# Side-chain requirements at a nanobody interface with a Bacteroides nucleotidyltransferase domain

The target was a nucleotidyltransferase domain-containing protein from Bacteroides, with the sequence: MKYGLEEQTLQTIFLIFGKYPEVEEVILYGSRAKGNFKPFSDIDITLKGKISPETLLSINCAFSESSLPYLFDISIFNDLNNQNLIDHINRWGKVIYTAASTDISANQP

The starting binder was a nanobody (VHH) of 121 residues: QVQLVETGGGLVQPGGSLRLSCTASGFLFFFANMHWVRQAPGKGLEWLSSIRGRTGYISYADSVKGRFTISRDNAKNTLYLQMNSLQPDDTAVYFCARMFGSDIDPGHAYWGQGTQVTVSS

Folding the sequences together gives this model.
């Protein structure tokens, strides 16, 4: 269990993002990344990549249609302009998924 | 860029009503968790109400439960706060907010400029 999430939950998240090649990195931030989360804490995610508004909408819909028992707050990192939030993400954010053309096999030890 | 613009404040007599609006742009409003917060003269920020994106789940602070109603119109990218039975201690600047990181943290939020509500006879 990482970030208060079961491995199956993380694998489902990765499978969803794997359908979107525009998504280069998925960064978890907020309480789950800092380790001070509560059982009901949202999953706060920001995405790096050249992600269109249509793709972001499709990603949000995919999570809404999933059976995952979590509320997701998904943003695009390059659209953020609150410097305190950006600094928090840079300091505490955890890259949980990378699609950097290299592959899912880089996450197989 | 995220923009939030509050309107609808003003002077009202005790027992009166006001409806605040917050027009949002620069993000997918339907999926965003939105909040109302106020700051009374000489006091800190007081969280009033939240409405979650997608599901529309609503919560209220005890101080306003039963008097204030949060709602949203996703087609207009607009958040509302209906305020009834207003009393002098409701006098404050009212802000809408888009908050990140699951917690109410002013440093990680996008704020409107606020709208003044004054309840006075």
């Amino acid at each position: 269990m990482k970030y208060g999430l079961e491995e199956q939950t993380l694998q489902t998240i990765f499978l969803i993002f794997g359908k979107y090649p525009e998504v280069e990195e998925v960064i978890l931030y907020g309480s789950r990344a800092k380790g001070n989360f509560k059982p009901f804490s949202d999953i706060d995610i920001t995405l790096k990549g050249k992600i269109s508004p249509e793709t972001l909408l499709s990603i949000n819909c995919a999570f809404s249609e999933s059976s995952l028992p979590y509320l997701f707050d998904i943003s695009i990192f390059n659209d953020l302009n609150n410097q305190n939030l950006i600094d928090h993400i840079n300091r505490w954010g955890k890259v949980i998924y990378t699609a950097a053309s290299t592959d899912i096999s880089a996450n197989q030890p | 860029q995220v923009q939030l613009v509050e309107t609808g404040g003003g002077l009202v007599q005790p027992g009166g009503s006001l409806r605040l609006s917050c027009t949002a742009s620069g993000f997918l409003f339907f999926f965003a968790n939105m909040h109302w917060v106020r700051q009374a003269p000489g006091k800190g920020l007081e969280w009033l109400s939240s409405i979650r994106g997608r599901t529309g789940y609503i919560s209220y602070a005890d101080s306003v439960k039963g008097r204030f109603t949060i709602s949203r119109d996703n087609a207009k990218n607009t958040l509302y706060l209906q305020m009834n039975s207003l009393q002098p201690d409701d006098t404050a600047v009212y802000f809408c907010a888009r908050m990140f990181g699951s917690d109410i943290d002013p440093g990680h939020a996008y704020w409107g400029q606020g709208t003044q509500v004054t309840v006075s006879s």

All three of the nanobody's binding loops met the target. CDR1 lay against the helix bearing target L56, L57 and N60, and CDR2 reached target D42, S64 and L71. CDR3 spanned the acidic strand residues D44 and D73 of the target and its loop and helix segment from L80 to H88. Below, residues belong to the binder unless assigned to the target.

All structures and outcomes described here were computed predictions, and none was checked by experiment. Each design was made from, and compared with, the best design up to that point, called the baseline.

## The CDR2 edge and the CDR3 core

The first design, T55→R, was flagged for a possible gain in predicted affinity. In CDR2, the threonine had only grazed target L71, and the arginine was similarly marginal against target S64. Meanwhile F31 in CDR1 exchanged its packing against target L57 for target C61. These small changes did not clearly explain the gain, but R55 entered the baseline.

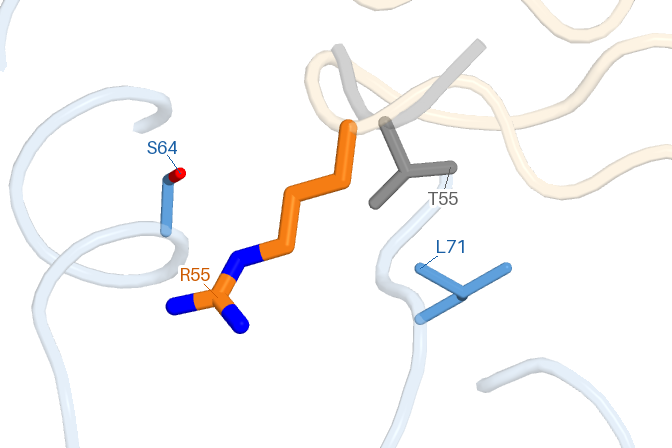
T55→R beside target S64 and L71, with the old side chain in gray, the new one in orange and target residues in blue. Here and below, any dashes link polar atoms that lie close in one sampled model; the text counts only contacts that most of the models share.

According to the model, F100→G probably lowered affinity a great deal. This CDR3 phenylalanine had rested against target Y29, L80 and L85, and without it the binder could not be placed with confidence. Glycine has no side chain to cover such a hydrophobic patch, which suggested that the ring served as an anchor. F100 was retained.

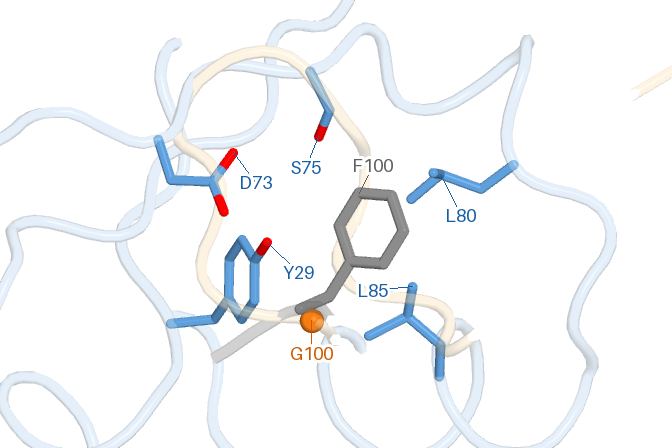
F100→G laid onto the baseline pose, with target Y29, D73, S75, L80 and L85.

Predicted affinity following F100→L + S102→A turned out far lower, and the pair was set aside. In the baseline, S102 had hydrogen bonded to target D44 through both backbone and side chain, close to the patch covered by F100. The variant had no reliable pose. Loss of either the aromatic ring or the serine hydroxyl could have been responsible, and this design did not separate them.

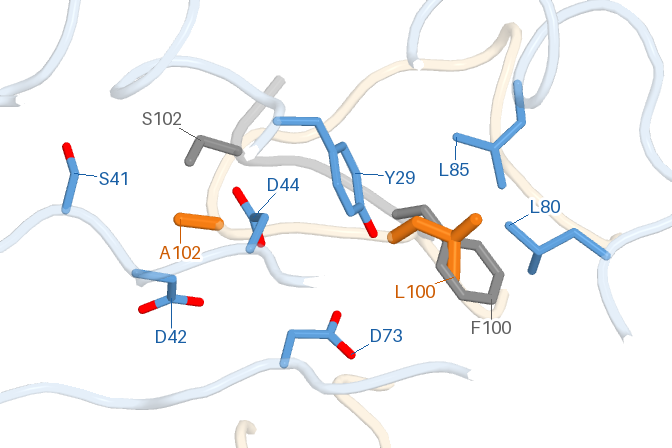
F100→L + S102→A laid onto the baseline pose, with target Y29, S41, D42, D44, D73, L80 and L85.

Against the baseline, R54→P + G107→A likely won on predicted binding. In CDR2, proline brushed target S64 much as arginine had. In CDR3, alanine kept the backbone hydrogen bond to target N82 and added packing against target N84, while Y110 lost its bond to the backbone of target N82. Both substitutions restrict backbone freedom and might have steadied their loops, although neither could be credited from this comparison alone. Both were carried forward.

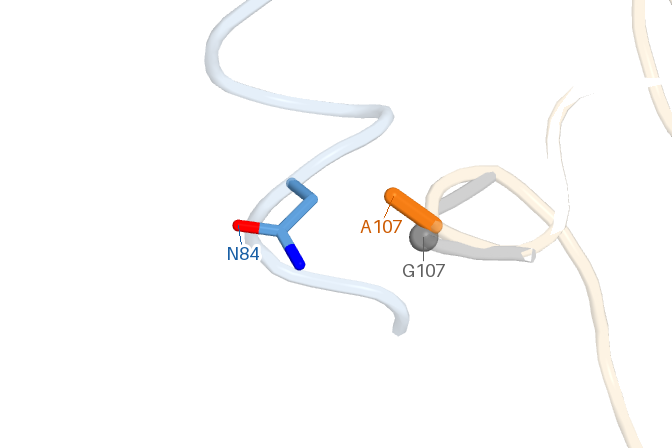
G107→A beside target N84.

In the calculations, R98→K appeared to compromise binding. The CDR3 arginine had formed a salt bridge with target D73, which lysine scarcely reached. G101 gained a backbone hydrogen bond to that aspartate, and S102 traded a hydrogen bond to target D44 for packing against target D42. Because the charge was conserved, the greater reach and forked hydrogen-bonding group of arginine probably mattered. R98 stayed.

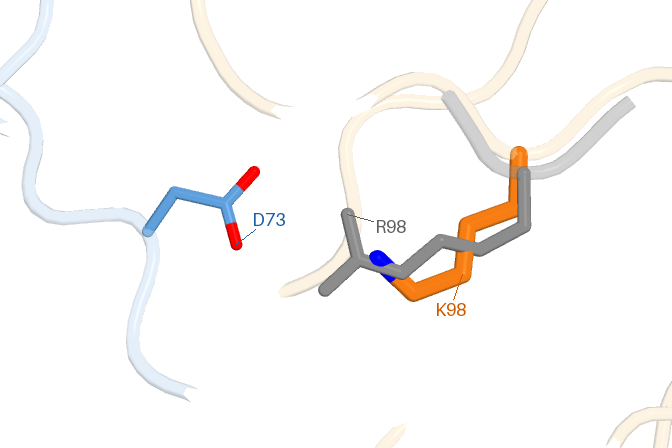
R98→K beside target D73.

P54→G was flagged for a possible loss of predicted affinity and was not kept. The light touch of proline on target S64 disappeared, as did the packing of F31 against target C61. Since proline had offered so little direct contact, its advantage over flexible glycine may have lain in holding the shape of CDR2.

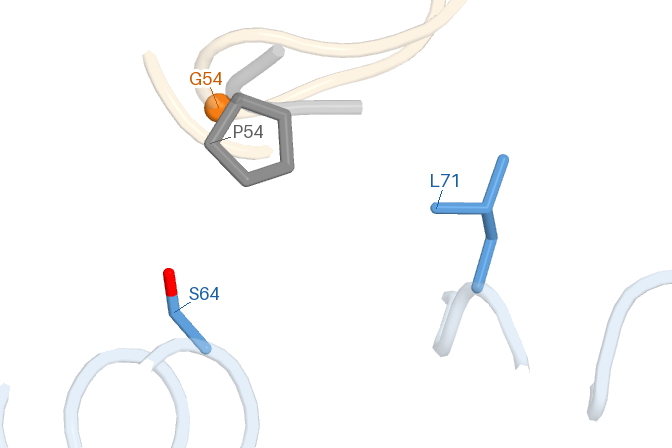
P54→G with target S64 and L71.

## The flanks and the approach to the target strands

The model indicated that Y110→T probably reduced affinity sharply. At the end of CDR3, tyrosine had packed against target N81 and hydrogen bonded to its backbone and side chain. With threonine, no dependable binding arrangement emerged. Threonine also carries a hydroxyl, but was presumably too short to span the same gap or replace the ring's surface. The baseline was unchanged.

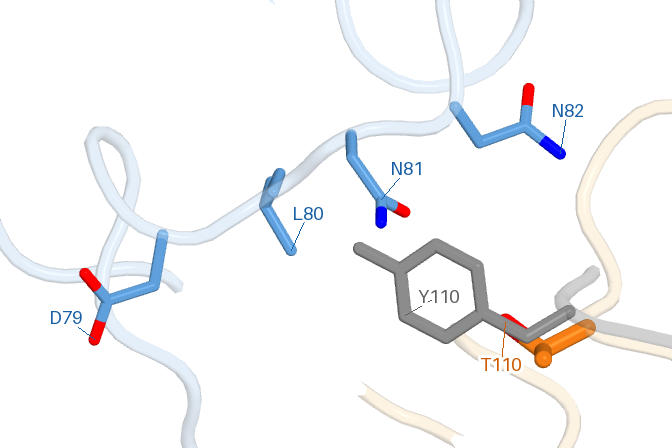
Y110→T with target D79, L80, N81 and N82.

After Y57→I, computed affinity came out far higher, and this design became the baseline. The CDR2 tyrosine had packed against target L71, whereas isoleucine only skimmed it, so the contacts did not account for the improvement. A smaller, branched hydrophobic residue may simply have been easier to accommodate beside the target leucine.

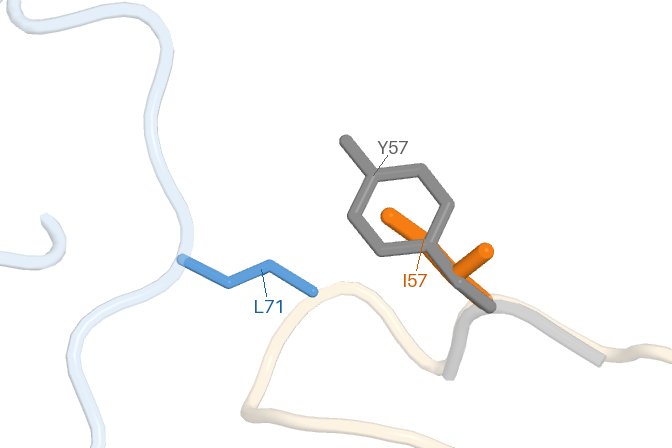
Y57→I beside target L71.

Compared with the new baseline, G101→Y likely lost by a wide margin on predicted binding. The CDR3 glycine had sat just within reach of target Y29, D44 and D73, and the tyrosine variant could not be positioned reliably. Sparse contact around a glycine need not mean there is space to fill: here the backbone probably ran too close to the target to admit a ring. G101 was retained.

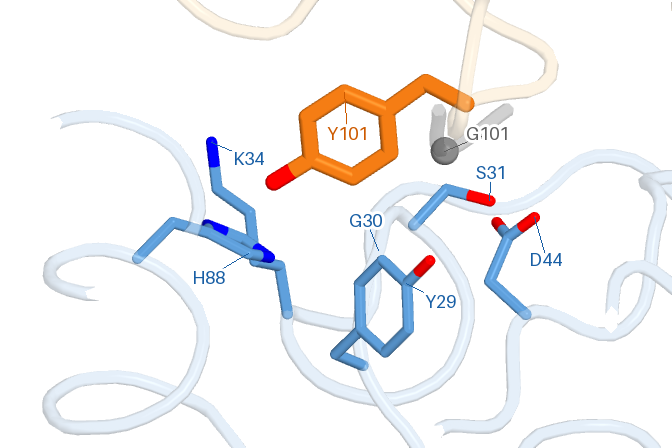
G101→Y with target Y29, G30, S31, K34, D44 and H88.

As modelled, R55→F appeared to weaken binding. Arginine had no persistent target contact in this baseline, while phenylalanine packed against N60, C61 and S64 on the target helix. The pose shifted, however. F30 gained packing against target L57, and F31 moved from target N60 to target P53 and L56. L28 left target L56, and N33 lost its hydrogen bond to target D42. The new hydrophobic contact seemed not to repay this rearrangement of CDR1, and R55 stayed.

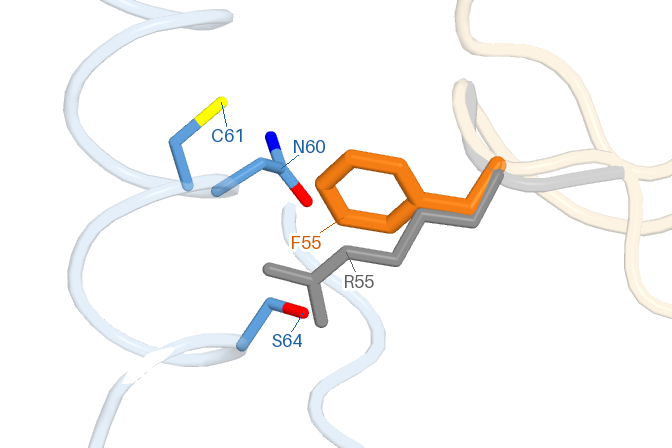
R55→F with target N60, C61 and S64, the earlier binder laid onto the new pose.

## CDR3 along the target segment from L80 to H88

A107→G + H108→G was flagged for a possible large loss of predicted affinity. Histidine had packed against target N84, L85 and H88, whereas G108 made only glancing contact with target N82, N84 and L85. G107 kept the backbone bond to target N82 and replaced packing on target N84 with another backbone bond. Elsewhere, I104 settled against target Y29 and H88, S102 lost its backbone bond to target D44, and Y110 exchanged packing on target N81 for a bond to the backbone of target N82. Uncovering the target helix and loosening CDR3 were both plausible costs, and neither substitution was kept.

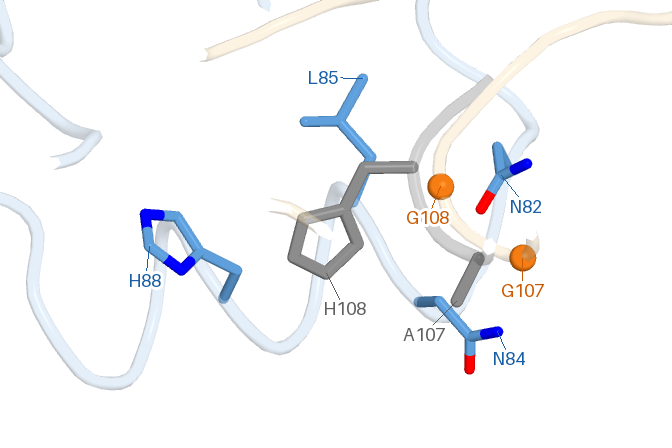
A107→G + H108→G with target N82, N84, L85 and H88.

By the model's estimate, Y110→W probably raised affinity. Tyrosine had hydrogen bonded to target N81 and packed against target N81 and N82. Tryptophan instead lay against target L80 and bonded to its backbone, while N33 lost its bond to target D42. Taken with the threonine result, this suggested a preference for a large aromatic hydrogen-bond donor, with the broader indole well suited to a leucine neighbor. W110 joined the baseline.

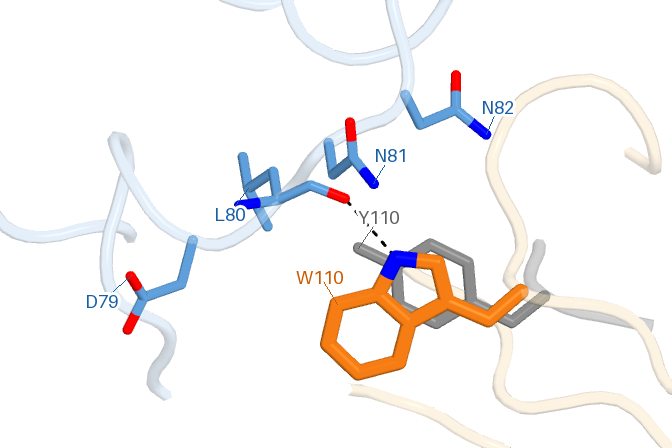
Y110→W with target D79, L80, N81 and N82.

Predicted affinity following H108→L proved far lower, so histidine was retained. Leucine still packed against target N84, L85 and H88, and the only contact lost was the packing of R52 against target L71. This hardly explained so large a decline. The flat shape or polarity of histidine may have suited this partly polar helix face in a way that an aliphatic group could not.

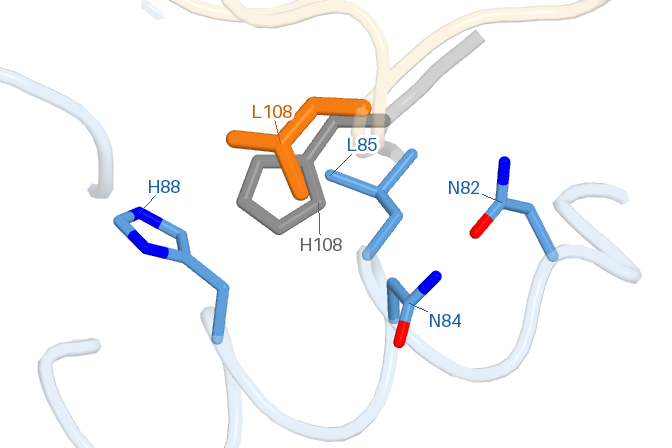
H108→L with target N82, N84, L85 and H88.

## CDR3 between the acidic strands and the helix

Set against the baseline, G101→W likely lost heavily on predicted binding and was discarded. Glycine had again been in faint contact with target Y29, D44 and D73, and tryptophan, like tyrosine, left the pose uncertain. This reinforced the inference that bulky rings did not fit here, although small side chains were not examined.

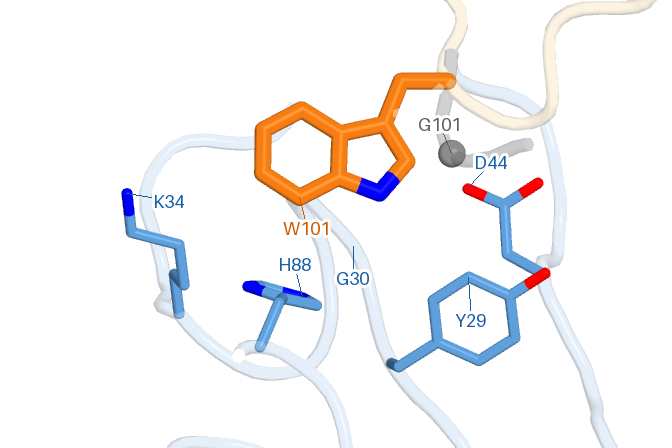
G101→W with target Y29, G30, K34, D44 and H88.

In the predictions, S102→G + H108→Y appeared to impair binding. Serine had packed against target D42 and made a backbone hydrogen bond to target D44, whereas glycine retained only a slight touch on the latter. Tyrosine preserved the packing against target N84, L85 and H88. The lost serine contacts offered one explanation, but H108→L had shown that preserved packing did not guarantee a harmless change. The cost could not be apportioned, and both substitutions were dropped.

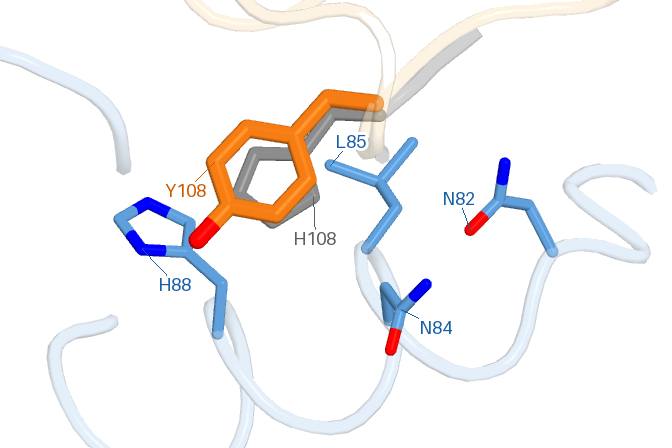
H108→Y with target N82, N84, L85 and H88.

F100→L on its own drew a flag for a possible steep fall in predicted affinity. Leucine held on to target L85 but no longer packed against target Y29 or L80, and W110 lost its bond to the backbone of target L80. This substitution might therefore have been enough to explain the earlier result with S102→A. Hydrophobic character alone seemed insufficient without the breadth of the ring, and F100 remained.

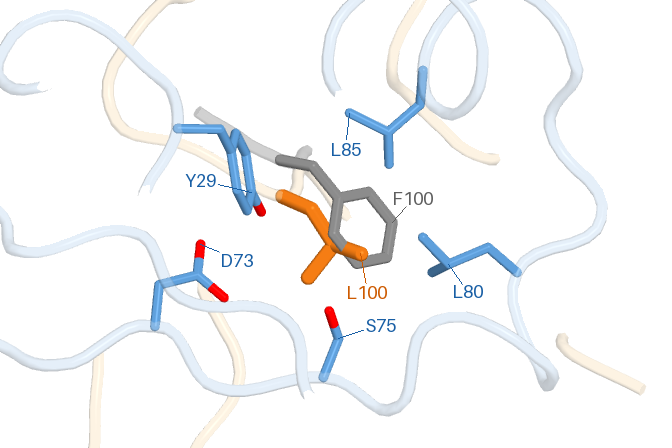
F100→L with target Y29, D73, S75, L80 and L85.

According to the model, A107→G probably left affinity about the same, and the baseline kept alanine. The backbone hydrogen bond to target N82 survived, while the packing against target N84 was lost. The methyl group thus seemed dispensable. By inference, R54→P was the likelier source of the gain it had shared with G107→A, and H108→G the likelier source of the double-glycine loss, although those comparisons involved different baselines.

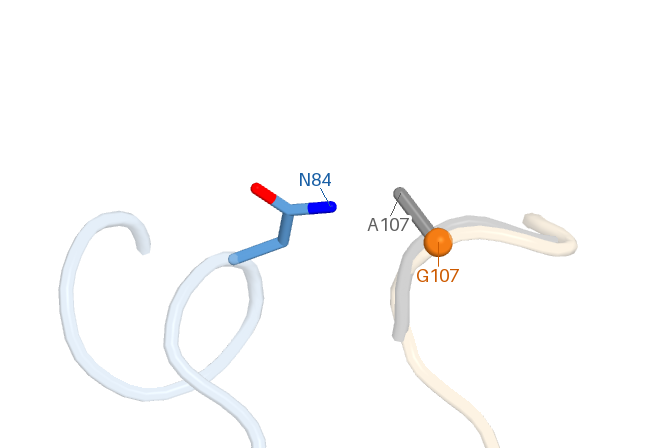
A107→G beside target N84.

With H108→D, computed affinity turned out far lower, and the substitution was rejected. Aspartate gave up the packing against target N84 and H88, instead lying against target N82 and L85 and bonding to the backbone of target N81 and N82. Around it, A107 lost its packing on target N84, A109 its backbone bond to target N82, and W110 its bond to target L80. I104 reached target G30, and D103 bonded to target S31 but also approached the like charge of target D44. Disruption along CDR3, together with that repulsion, probably outweighed the new contacts.

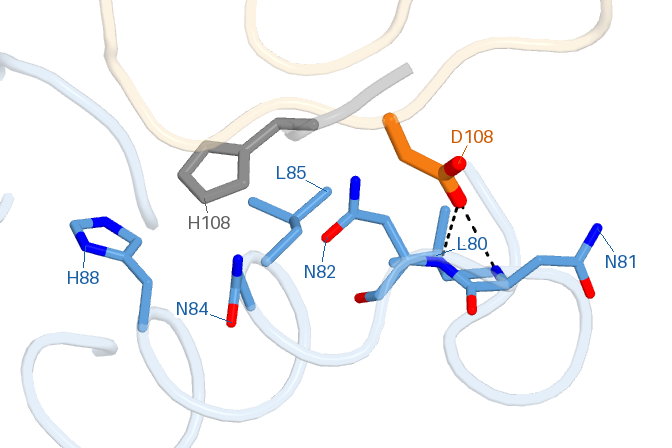
H108→D with target L80, N81, N82, N84, L85 and H88.

## The interface as a whole

The best design of the series was the one produced by Y110→W, carrying R54→P + T55→R + Y57→I + G107→A + Y110→W relative to the start. It ranked far above the starting nanobody in predicted binding, and its interface was modelled with confidence.

Its sequence was: QVQLVETGGGLVQPGGSLRLSCTASGFLFFFANMHWVRQAPGKGLEWLSSIRGPRGIISYADSVKGRFTISRDNAKNTLYLQMNSLQPDDTAVYFCARMFGSDIDPAHAWWGQGTQVTVSS

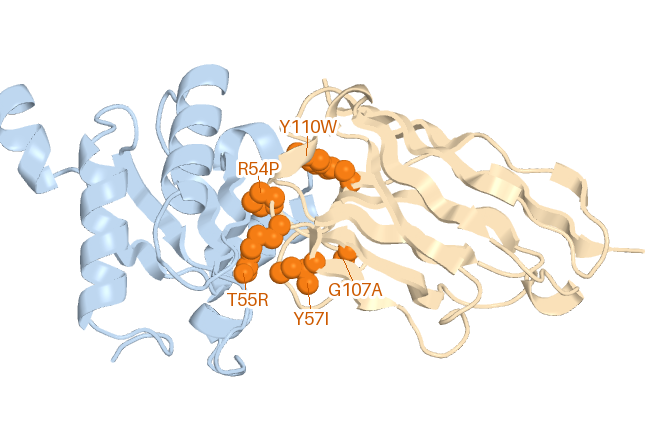
The whole final complex, with the target in pale blue, the binder in pale orange and the side chains that differ from the start as orange spheres.

The predictions favored an interface carried mainly by CDR3. Its preferred side chains were phenylalanine at 100 across target Y29, L80 and L85, histidine at 108 against target N84, L85 and H88, and a large aromatic at 110, best of all tryptophan against target L80. Facing the acidic strands, they favored arginine at 98 for the salt bridge to target D73, glycine at 101 and, less certainly, serine at 102. Positions 107 and 109 bonded to target N82 through their backbones, and either alanine or glycine served at 107.

In CDR2, the predictions favored isoleucine over tyrosine at 57 beside target L71, arginine at 55 and proline at 54, for reasons the contacts left largely open. The salt bridge from R52 to target D42 and the packing of L28 and F31 on the target helix were present in the best design, but those binder positions were never varied. The changes to avoid were bulky rings at 101, smaller side chains at 100 or 110, lysine at 98, glycine at 54, and glycine, leucine or aspartate at 108. Added packing was also disfavored where it displaced the rest of the binder, as with phenylalanine at 55.